Substitutions in a minibinder against a Dickeya NUDIX hydrolase

A tyrosine on a strand of this NUDIX hydrolase from Dickeya offers a binder both an aromatic ring to lie against and a hydroxyl to hydrogen bond with. The rest of the site mixes hydrophobic and charged side chains, and the binder facing it is a helical protein of 73 residues.

Target sequence: MIRCACLVHYLNNQLLVVKPRNKNVWYLPGGKIDDGENIRSALIRELQEELNIQLREEDITYLRSVIGPSHDYFDDTLLHCFTTTAASLDIQPNNEIEQARYIAYGDVEVAPLVSTFIR

Starting binder sequence: SEAKQKAFAEEIAEVMMKPKEAKKYIEEKAKKEGVSEEQVKEDLRVAMVKLLKKWGQGDEKKRQNLIKEILGN

Structure prediction before any mutation:
Amino acid sequence: MIRCACLVHYLNNQLLVVKPRNKNVWYLPGGKIDDGENIRSALIRELQEELNIQLREEDITYLRSVIGPSHDYFDDTLLHCFTTTAASLDIQPNNEIEQARYIAYGDVEVAPLVSTFIR
Amino acid sequence: SEAKQKAFAEEIAEVMMKPKEAKKYIEEKAKKEGVSEEQVKEDLRVAMVKLLKKWGQGDEKKRQNLIKEILGN
Repeated sequence: MIRCACLVHYLNNQLLVVKPRNKNVWYLPGGKIDDGENIRSALIRELQEELNIQLREEDITYLRSVIGPSHDYFDDTLLHCFTTTAASLDIQPNNEIEQARYIAYGDVEVAPLVSTFIR
Repeated sequence: SEAKQKAFAEEIAEVMMKPKEAKKYIEEKAKKEGVSEEQVKEDLRVAMVKLLKKWGQGDEKKRQNLIKEILGN
């Protein structure tokens, strides 16, 4: 079981997603939760590492958890999802993230669990 | 209150991250509330089922397996 934290953020009803450099599909911003790390700290760390976004714990709100397949189908994913009250995000993708986009349904191919959040 | 419900839901999500800590949580909660550990475990099971959404119908076994892992069944 892969345990991840992620951000669910909309702008004009479009969902924020990222494309890792060596992947063919798009994911919610976030990543694997480290051993001993709480879920909020993991998400804040991943947003800084991937997109250079600096959020405080009070800027994010727990939304829900989802279990389902991973993109590679070898390990299942437990995904803990948060929203943000930040009015806008200053997104600057780091080296491992090729691109960040706001998408509507059908714009790009997404990992399985991401499809539940597209509007 | 919606804020209390979200705080409780996040607490349960943290328990799902920490199988070793779930036993400690059950023991402490049972002592604090004056109920059996089996009652706390069953309350957690019900809460985890409600909290943890499935992506598709085939994911029910995955949900059950995770809950068994966390609760030590």

All structures and changes in binding described here are computed predictions, not measurements. Each mutant is made from the working design, the best sequence so far, and compared with it. Substitutions always refer to the binder.

The first mutant combines W55F and D59N. Binder Trp55, in helix 3, shares a backbone hydrogen bond with target Ile67, rests against Pro69, Pro112 and Leu113, and hydrogen bonds to Ser115 and the Pro112 backbone. The binder's loop residue Asp59 only grazes target Ile67, Gly68 and Pro69. Predicted affinity falls. The mutant cannot be placed reliably on the target; losing the large indole and its hydrogen bond donor may matter, but D59N could contribute.

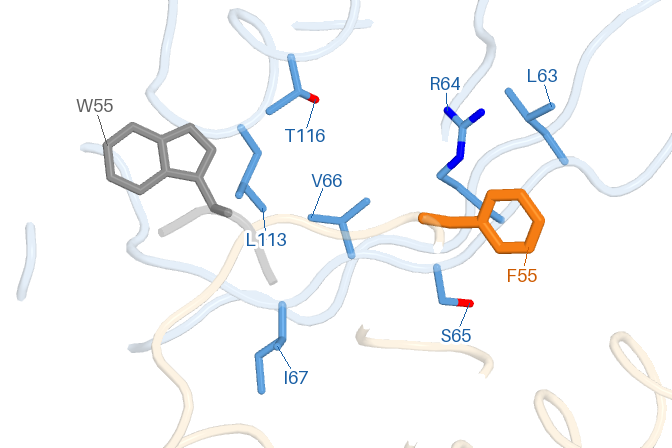
W55F overlaid on the earlier pose near target Ser65, Ile67 and Leu113, with the old side chain gray, the new one orange and target residues blue. In every panel, a dashed line is a polar contact in that particular model; the discussion ignores those that don't recur across predictions.

E14K is paired with K62I. In helix 1, binder Glu14 lies against target Asn38 and Ile39 and hydrogen bonds to the Ile39 backbone. In helix 4, binder Lys62 touches target Ile67 and forms a salt bridge with Asp76. This mutant is expected to be a much weaker binder, and its position is unresolved. Lysine cannot accept the hydrogen bond and isoleucine cannot form the salt bridge, so either could be responsible.

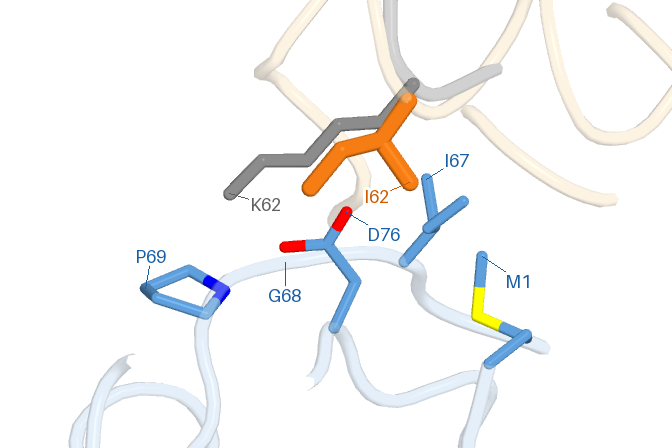
K62I overlaid on the earlier pose, near target Ile67 and Asp76.

E10Q alters binder Glu10 in helix 1, which contacts target Tyr62 and Phe82 and forms a salt bridge with Arg40. Predicted binding is greatly reduced, and no dependable complex emerges. Glutamine keeps nearly the same shape without the charge, which suggests that the attraction to target Arg40 is important.

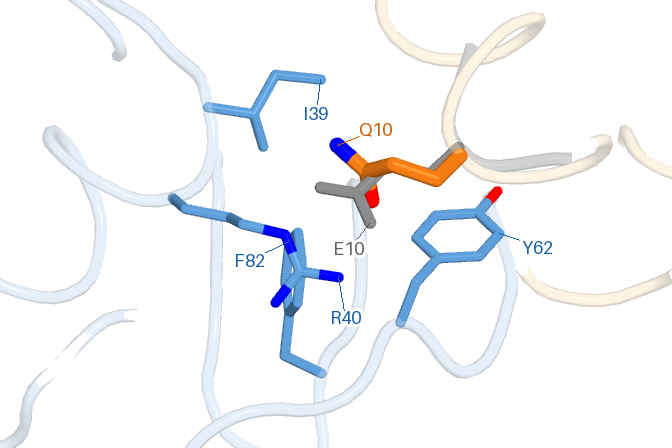
E10Q with target Arg40, Tyr62 and Phe82.

K6F replaces binder Lys6, a helix 1 residue that hydrogen bonds to the backbone of target Tyr62. The calculation strongly disfavors it. The new contacts are uncertain, but a phenyl ring cannot donate a hydrogen bond and may be too bulky beside the target strand.

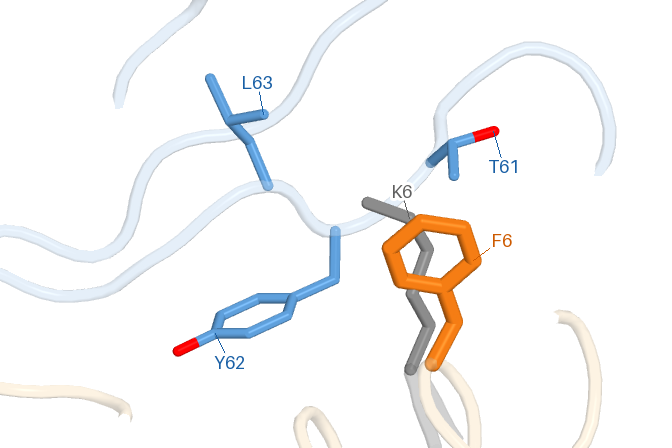
K6F with target Thr61, Tyr62 and Leu63.

A13L comes with K53S. Binder Ala13, in helix 1, sits against target Tyr62, while binder Lys53, in helix 3, makes backbone hydrogen bonds with target Ser65 and Ile67. Predicted affinity falls sharply, leaving no trustworthy placement. Leucine may crowd the tyrosine, or serine, a poorer helix former, may unsettle the binder's backbone.

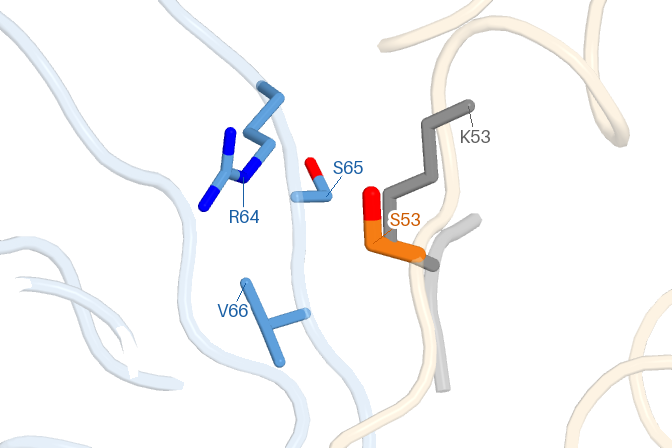
K53S with target Arg64, Ser65 and Val66.

A13E and E14R change neighbors in helix 1, the alanine against target Tyr62 and the glutamate bonded to target Ile39. A much weaker binder is expected, with no clear binding mode. Both mutants with a positive residue at position 14 fare badly, consistent with repulsion near target Arg40, although neither tests that change alone.

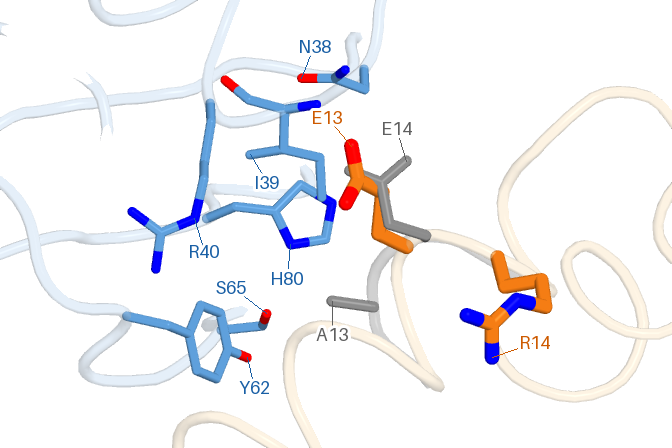
A13E and E14R overlaid on the earlier pose, near target Ile39, Arg40 and Tyr62.

E10F puts an aromatic ring in place of the binder glutamate that pairs with target Arg40 beside Tyr62 and Phe82. It is heavily disfavored by the calculation. No reliable structure shows where the ring goes, but its aromatic surroundings apparently do not compensate for the missing charge.

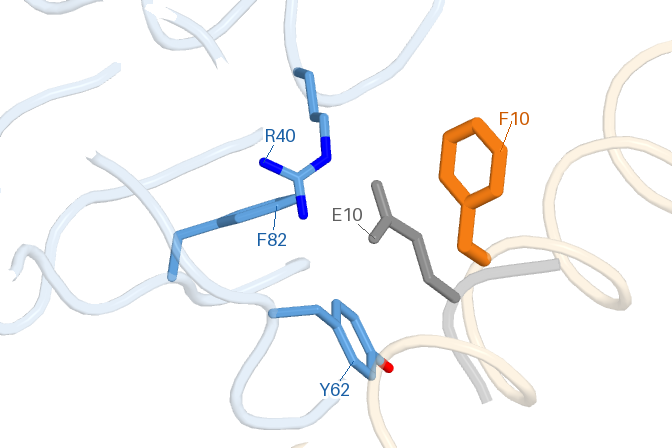
E10F overlaid on the earlier pose, near target Arg40, Tyr62 and Phe82.

M16E is combined with R63E. Binder Met16, in helix 1, hydrogen bonds through its backbone to target Arg3, and binder Arg63, in helix 4, brushes target Ile67. Predicted binding is much reduced, and the arrangement of the complex is uncertain. The old contacts do not explain so large a loss.

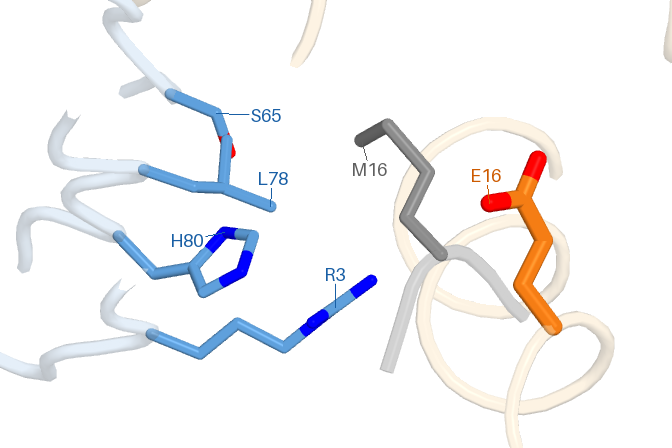
M16E overlaid on the earlier pose, near target Arg3, Leu78 and His80.

A9L and W55M replace binder Ala9, which meets target Tyr62 from helix 1, and the tryptophan lying against target Pro69, Pro112 and Leu113. The mutant is expected to be a weaker binder, and it has no well-defined position. As with W55F, loss of the indole is a plausible cause, though the accompanying substitution prevents a firm assignment.

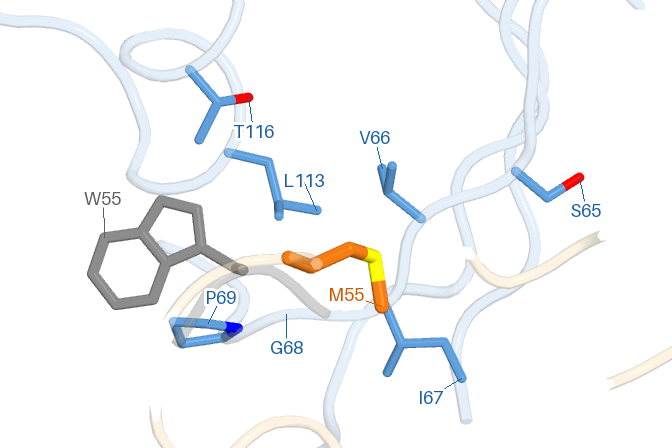
W55M with target Ile67, Pro69 and Leu113.

E10F is next paired with L66D. Binder Glu10 bridges to target Arg40, and binder Leu66, in helix 4, makes hydrophobic contact with target Ile67 and Leu78. Predicted affinity drops steeply, without a credible model of the complex. E10F alone already causes a large predicted loss, so this says little about aspartate at position 66.

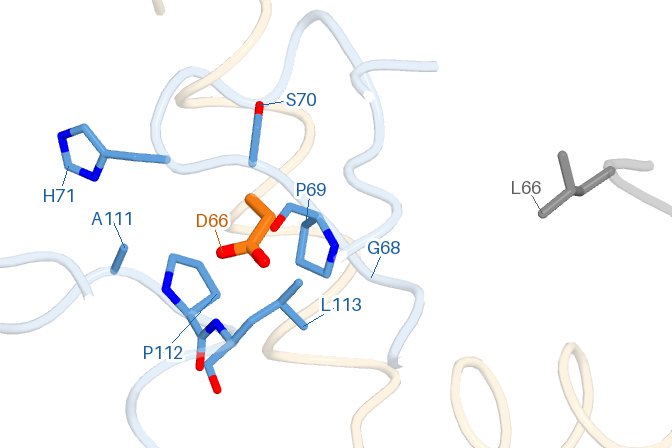
L66D overlaid on the earlier pose, near target Pro69, His71 and Pro112.

A9E lengthens binder Ala9, whose methyl group touches target Tyr62, into an acidic side chain. Predicted binding is greatly improved, and this mutant replaces the starting sequence as the working design. Binder Glu9 still lies against the tyrosine and now hydrogen bonds to it, and the binder shifts on the target. Binder Lys6 gains contact with target Tyr62, binder Lys18 forms a salt bridge with target Asp35, and binder Trp55 meets target Ser65. Meanwhile binder Ala13 leaves the tyrosine, and binder Met17 leaves target Ile39 and His80. Glutamate probably suits the tyrosine because it offers both a short carbon chain and a hydrogen bond acceptor, though the wider rearrangement may supply part of the gain.

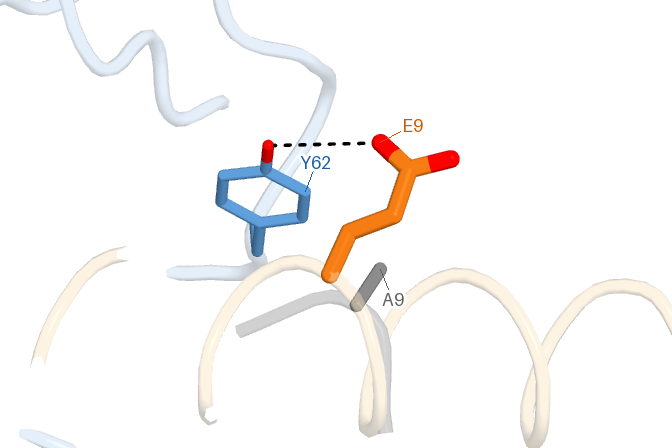
A9E with target Tyr62.

Q57F and L66F introduce aromatic rings at lightly engaged positions. The binder's loop residue Gln57 skims target Met1, Ile67 and Asp76, and binder Leu66 now just reaches target Met1 and Arg3. The calculation disfavors the pair. Binder Phe57 settles against target Met1 and Ile67, binder Phe66 against target Met1 and Arg3, and binder Met17 recovers its earlier contacts. However, the hydrogen bond from binder Glu9 and the salt bridge from binder Lys18 disappear, and binder Trp55 loses target Val66. The added hydrophobic contact seems to be worth less than what it displaces.

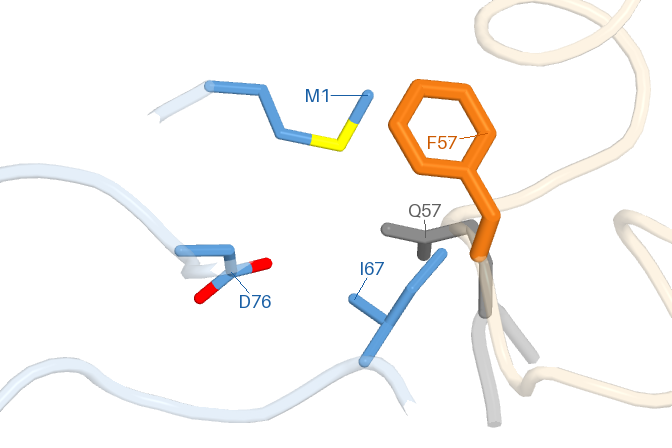
Q57F with target Met1, Ile67 and Asp76.

K62R keeps the positive charge of binder Lys62, the salt bridge partner of target Asp76. Predicted affinity falls a long way. Arginine retains the bridge and lies against the aspartate, but binder Glu9 loses its hydrogen bond to target Tyr62 and binder Trp55 no longer rests on target Ile67. The larger charged group may nudge the binder out of alignment; the local contacts alone do not account for the loss.

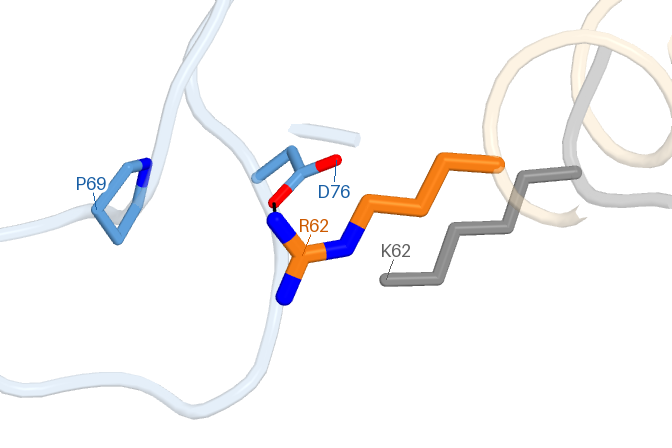
K62R with target Pro69 and Asp76.

L66K puts a positive charge where binder Leu66 lightly contacts target Met1 and Arg3. The result is expected to be a far weaker binder. Its placement is unreliable, but repulsion between the lysine and target Arg3 is a reasonable explanation.

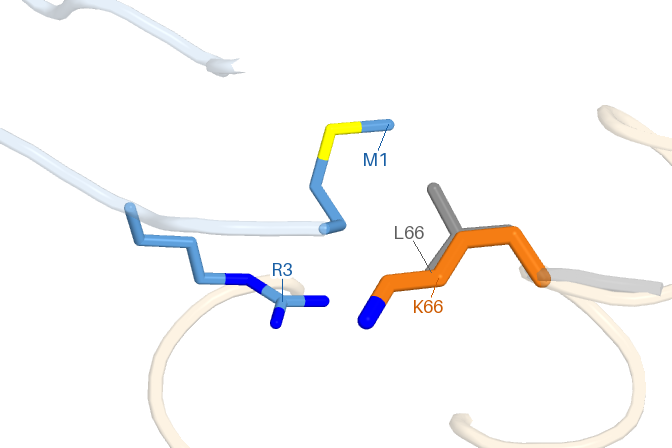
L66K overlaid on the earlier pose, near target Met1 and Arg3.

K18S and L66E change the binder's loop lysine, paired with target Asp35, and the same leucine beside target Met1 and Arg3. Predicted affinity rises, and both substitutions join A9E in the working design. Binder Ser18 makes no lasting contact, whereas binder Glu66 lies against target Met1 and forms a salt bridge with Arg3. Binder Met17 also regains target Ile39. The new bridge is the likely benefit and fits the opposite result for lysine, although neither substitution is tested alone. The similarly acidic L66D came before the shift and alongside E10F, so it is not a fair comparison.

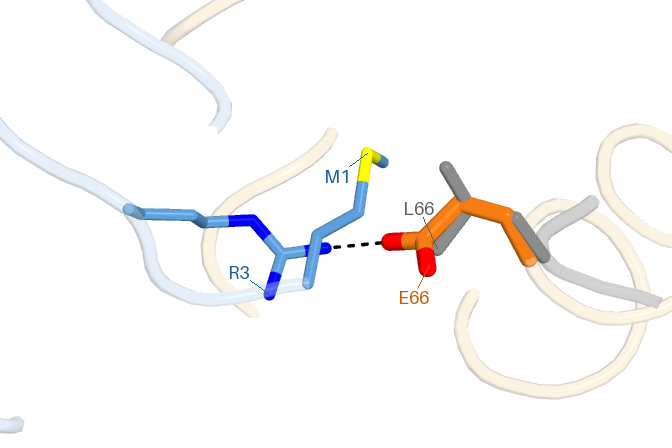
L66E with target Met1 and Arg3.

E21A trims binder Glu21, a helix 2 residue with no persistent contact to the target. Predicted binding is essentially unchanged, and the working design keeps its glutamate. Alanine does not engage the target either, which probably explains the indifference.

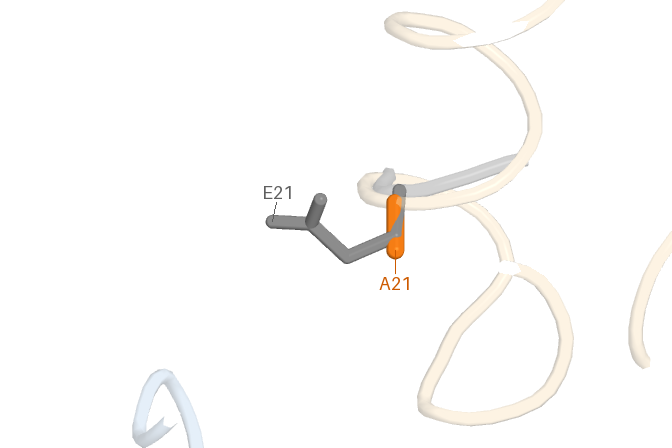
E21A, with no target residue near enough to draw.

E10V and E66I place branched hydrophobic side chains at binder Glu10, which pairs with target Arg40 and touches Tyr62 and Phe82, and binder Glu66, which pairs with target Arg3 and touches Met1. The mutant is strongly disfavored by the calculation. The valine keeps only target Tyr62, the isoleucine keeps only target Met1, and binder Met17 loses target Arg3. Removing the salt bridges is the probable cause, though their separate shares are unknown.

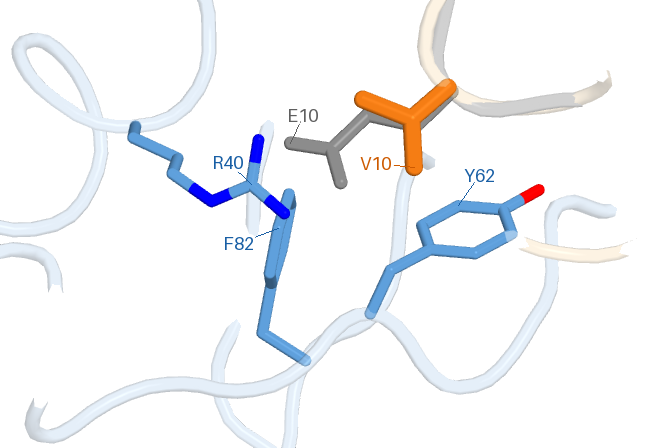
E10V with target Arg40, Tyr62 and Phe82.

The best design of the series carries A9E, K18S and L66E. It is expected to be a much stronger binder than the starting sequence, and its interface is modelled with confidence.

Final binder sequence: SEAKQKAFEEEIAEVMMSPKEAKKYIEEKAKKEGVSEEQVKEDLRVAMVKLLKKWGQGDEKKRQNEIKEILGN

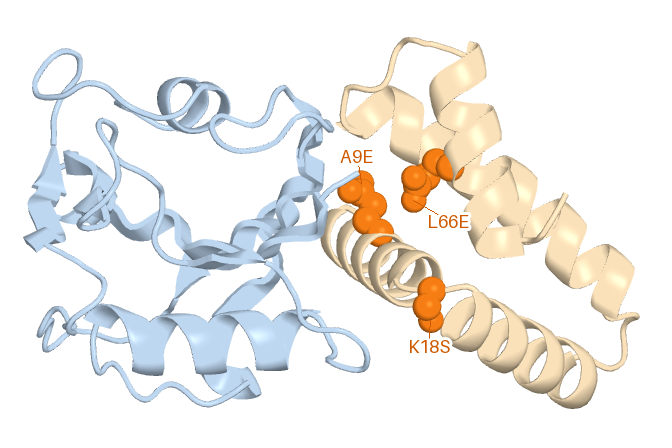
The whole final complex, with the target pale blue, the binder pale orange and the side chains of A9E, K18S and L66E as orange spheres.

The predictions favor a binder with an acidic face on helix 1. Glutamate at position 9 hydrogen bonds to target Tyr62, and glutamate at position 10 pairs with target Arg40; single substitutions support both choices, as well as lysine over phenylalanine at position 6. Binder Glu14 holds the backbone of target Ile39, though its evidence comes only from double mutants. Further along, the backbone of binder Met16 bonds to target Arg3, and the untested binder Met17 covers target Arg3, Ile33 and Ile39.

Elsewhere, the predictions favor lysine over arginine at binder position 62, facing target Asp76. With less certainty, they favor glutamate at position 66, facing target Arg3, and tryptophan at position 55, which in the final model lies across target Ser65, Val66, Ile67, Leu78 and His80. Position 21 tolerates alanine, and the salt bridge from position 18 appears dispensable alongside binder Glu66. The calculations argue against a neutral residue at position 10, a positive one at position 66 and probably at 14, and added hydrophobic bulk that comes at the expense of hydrogen bonds and salt bridges.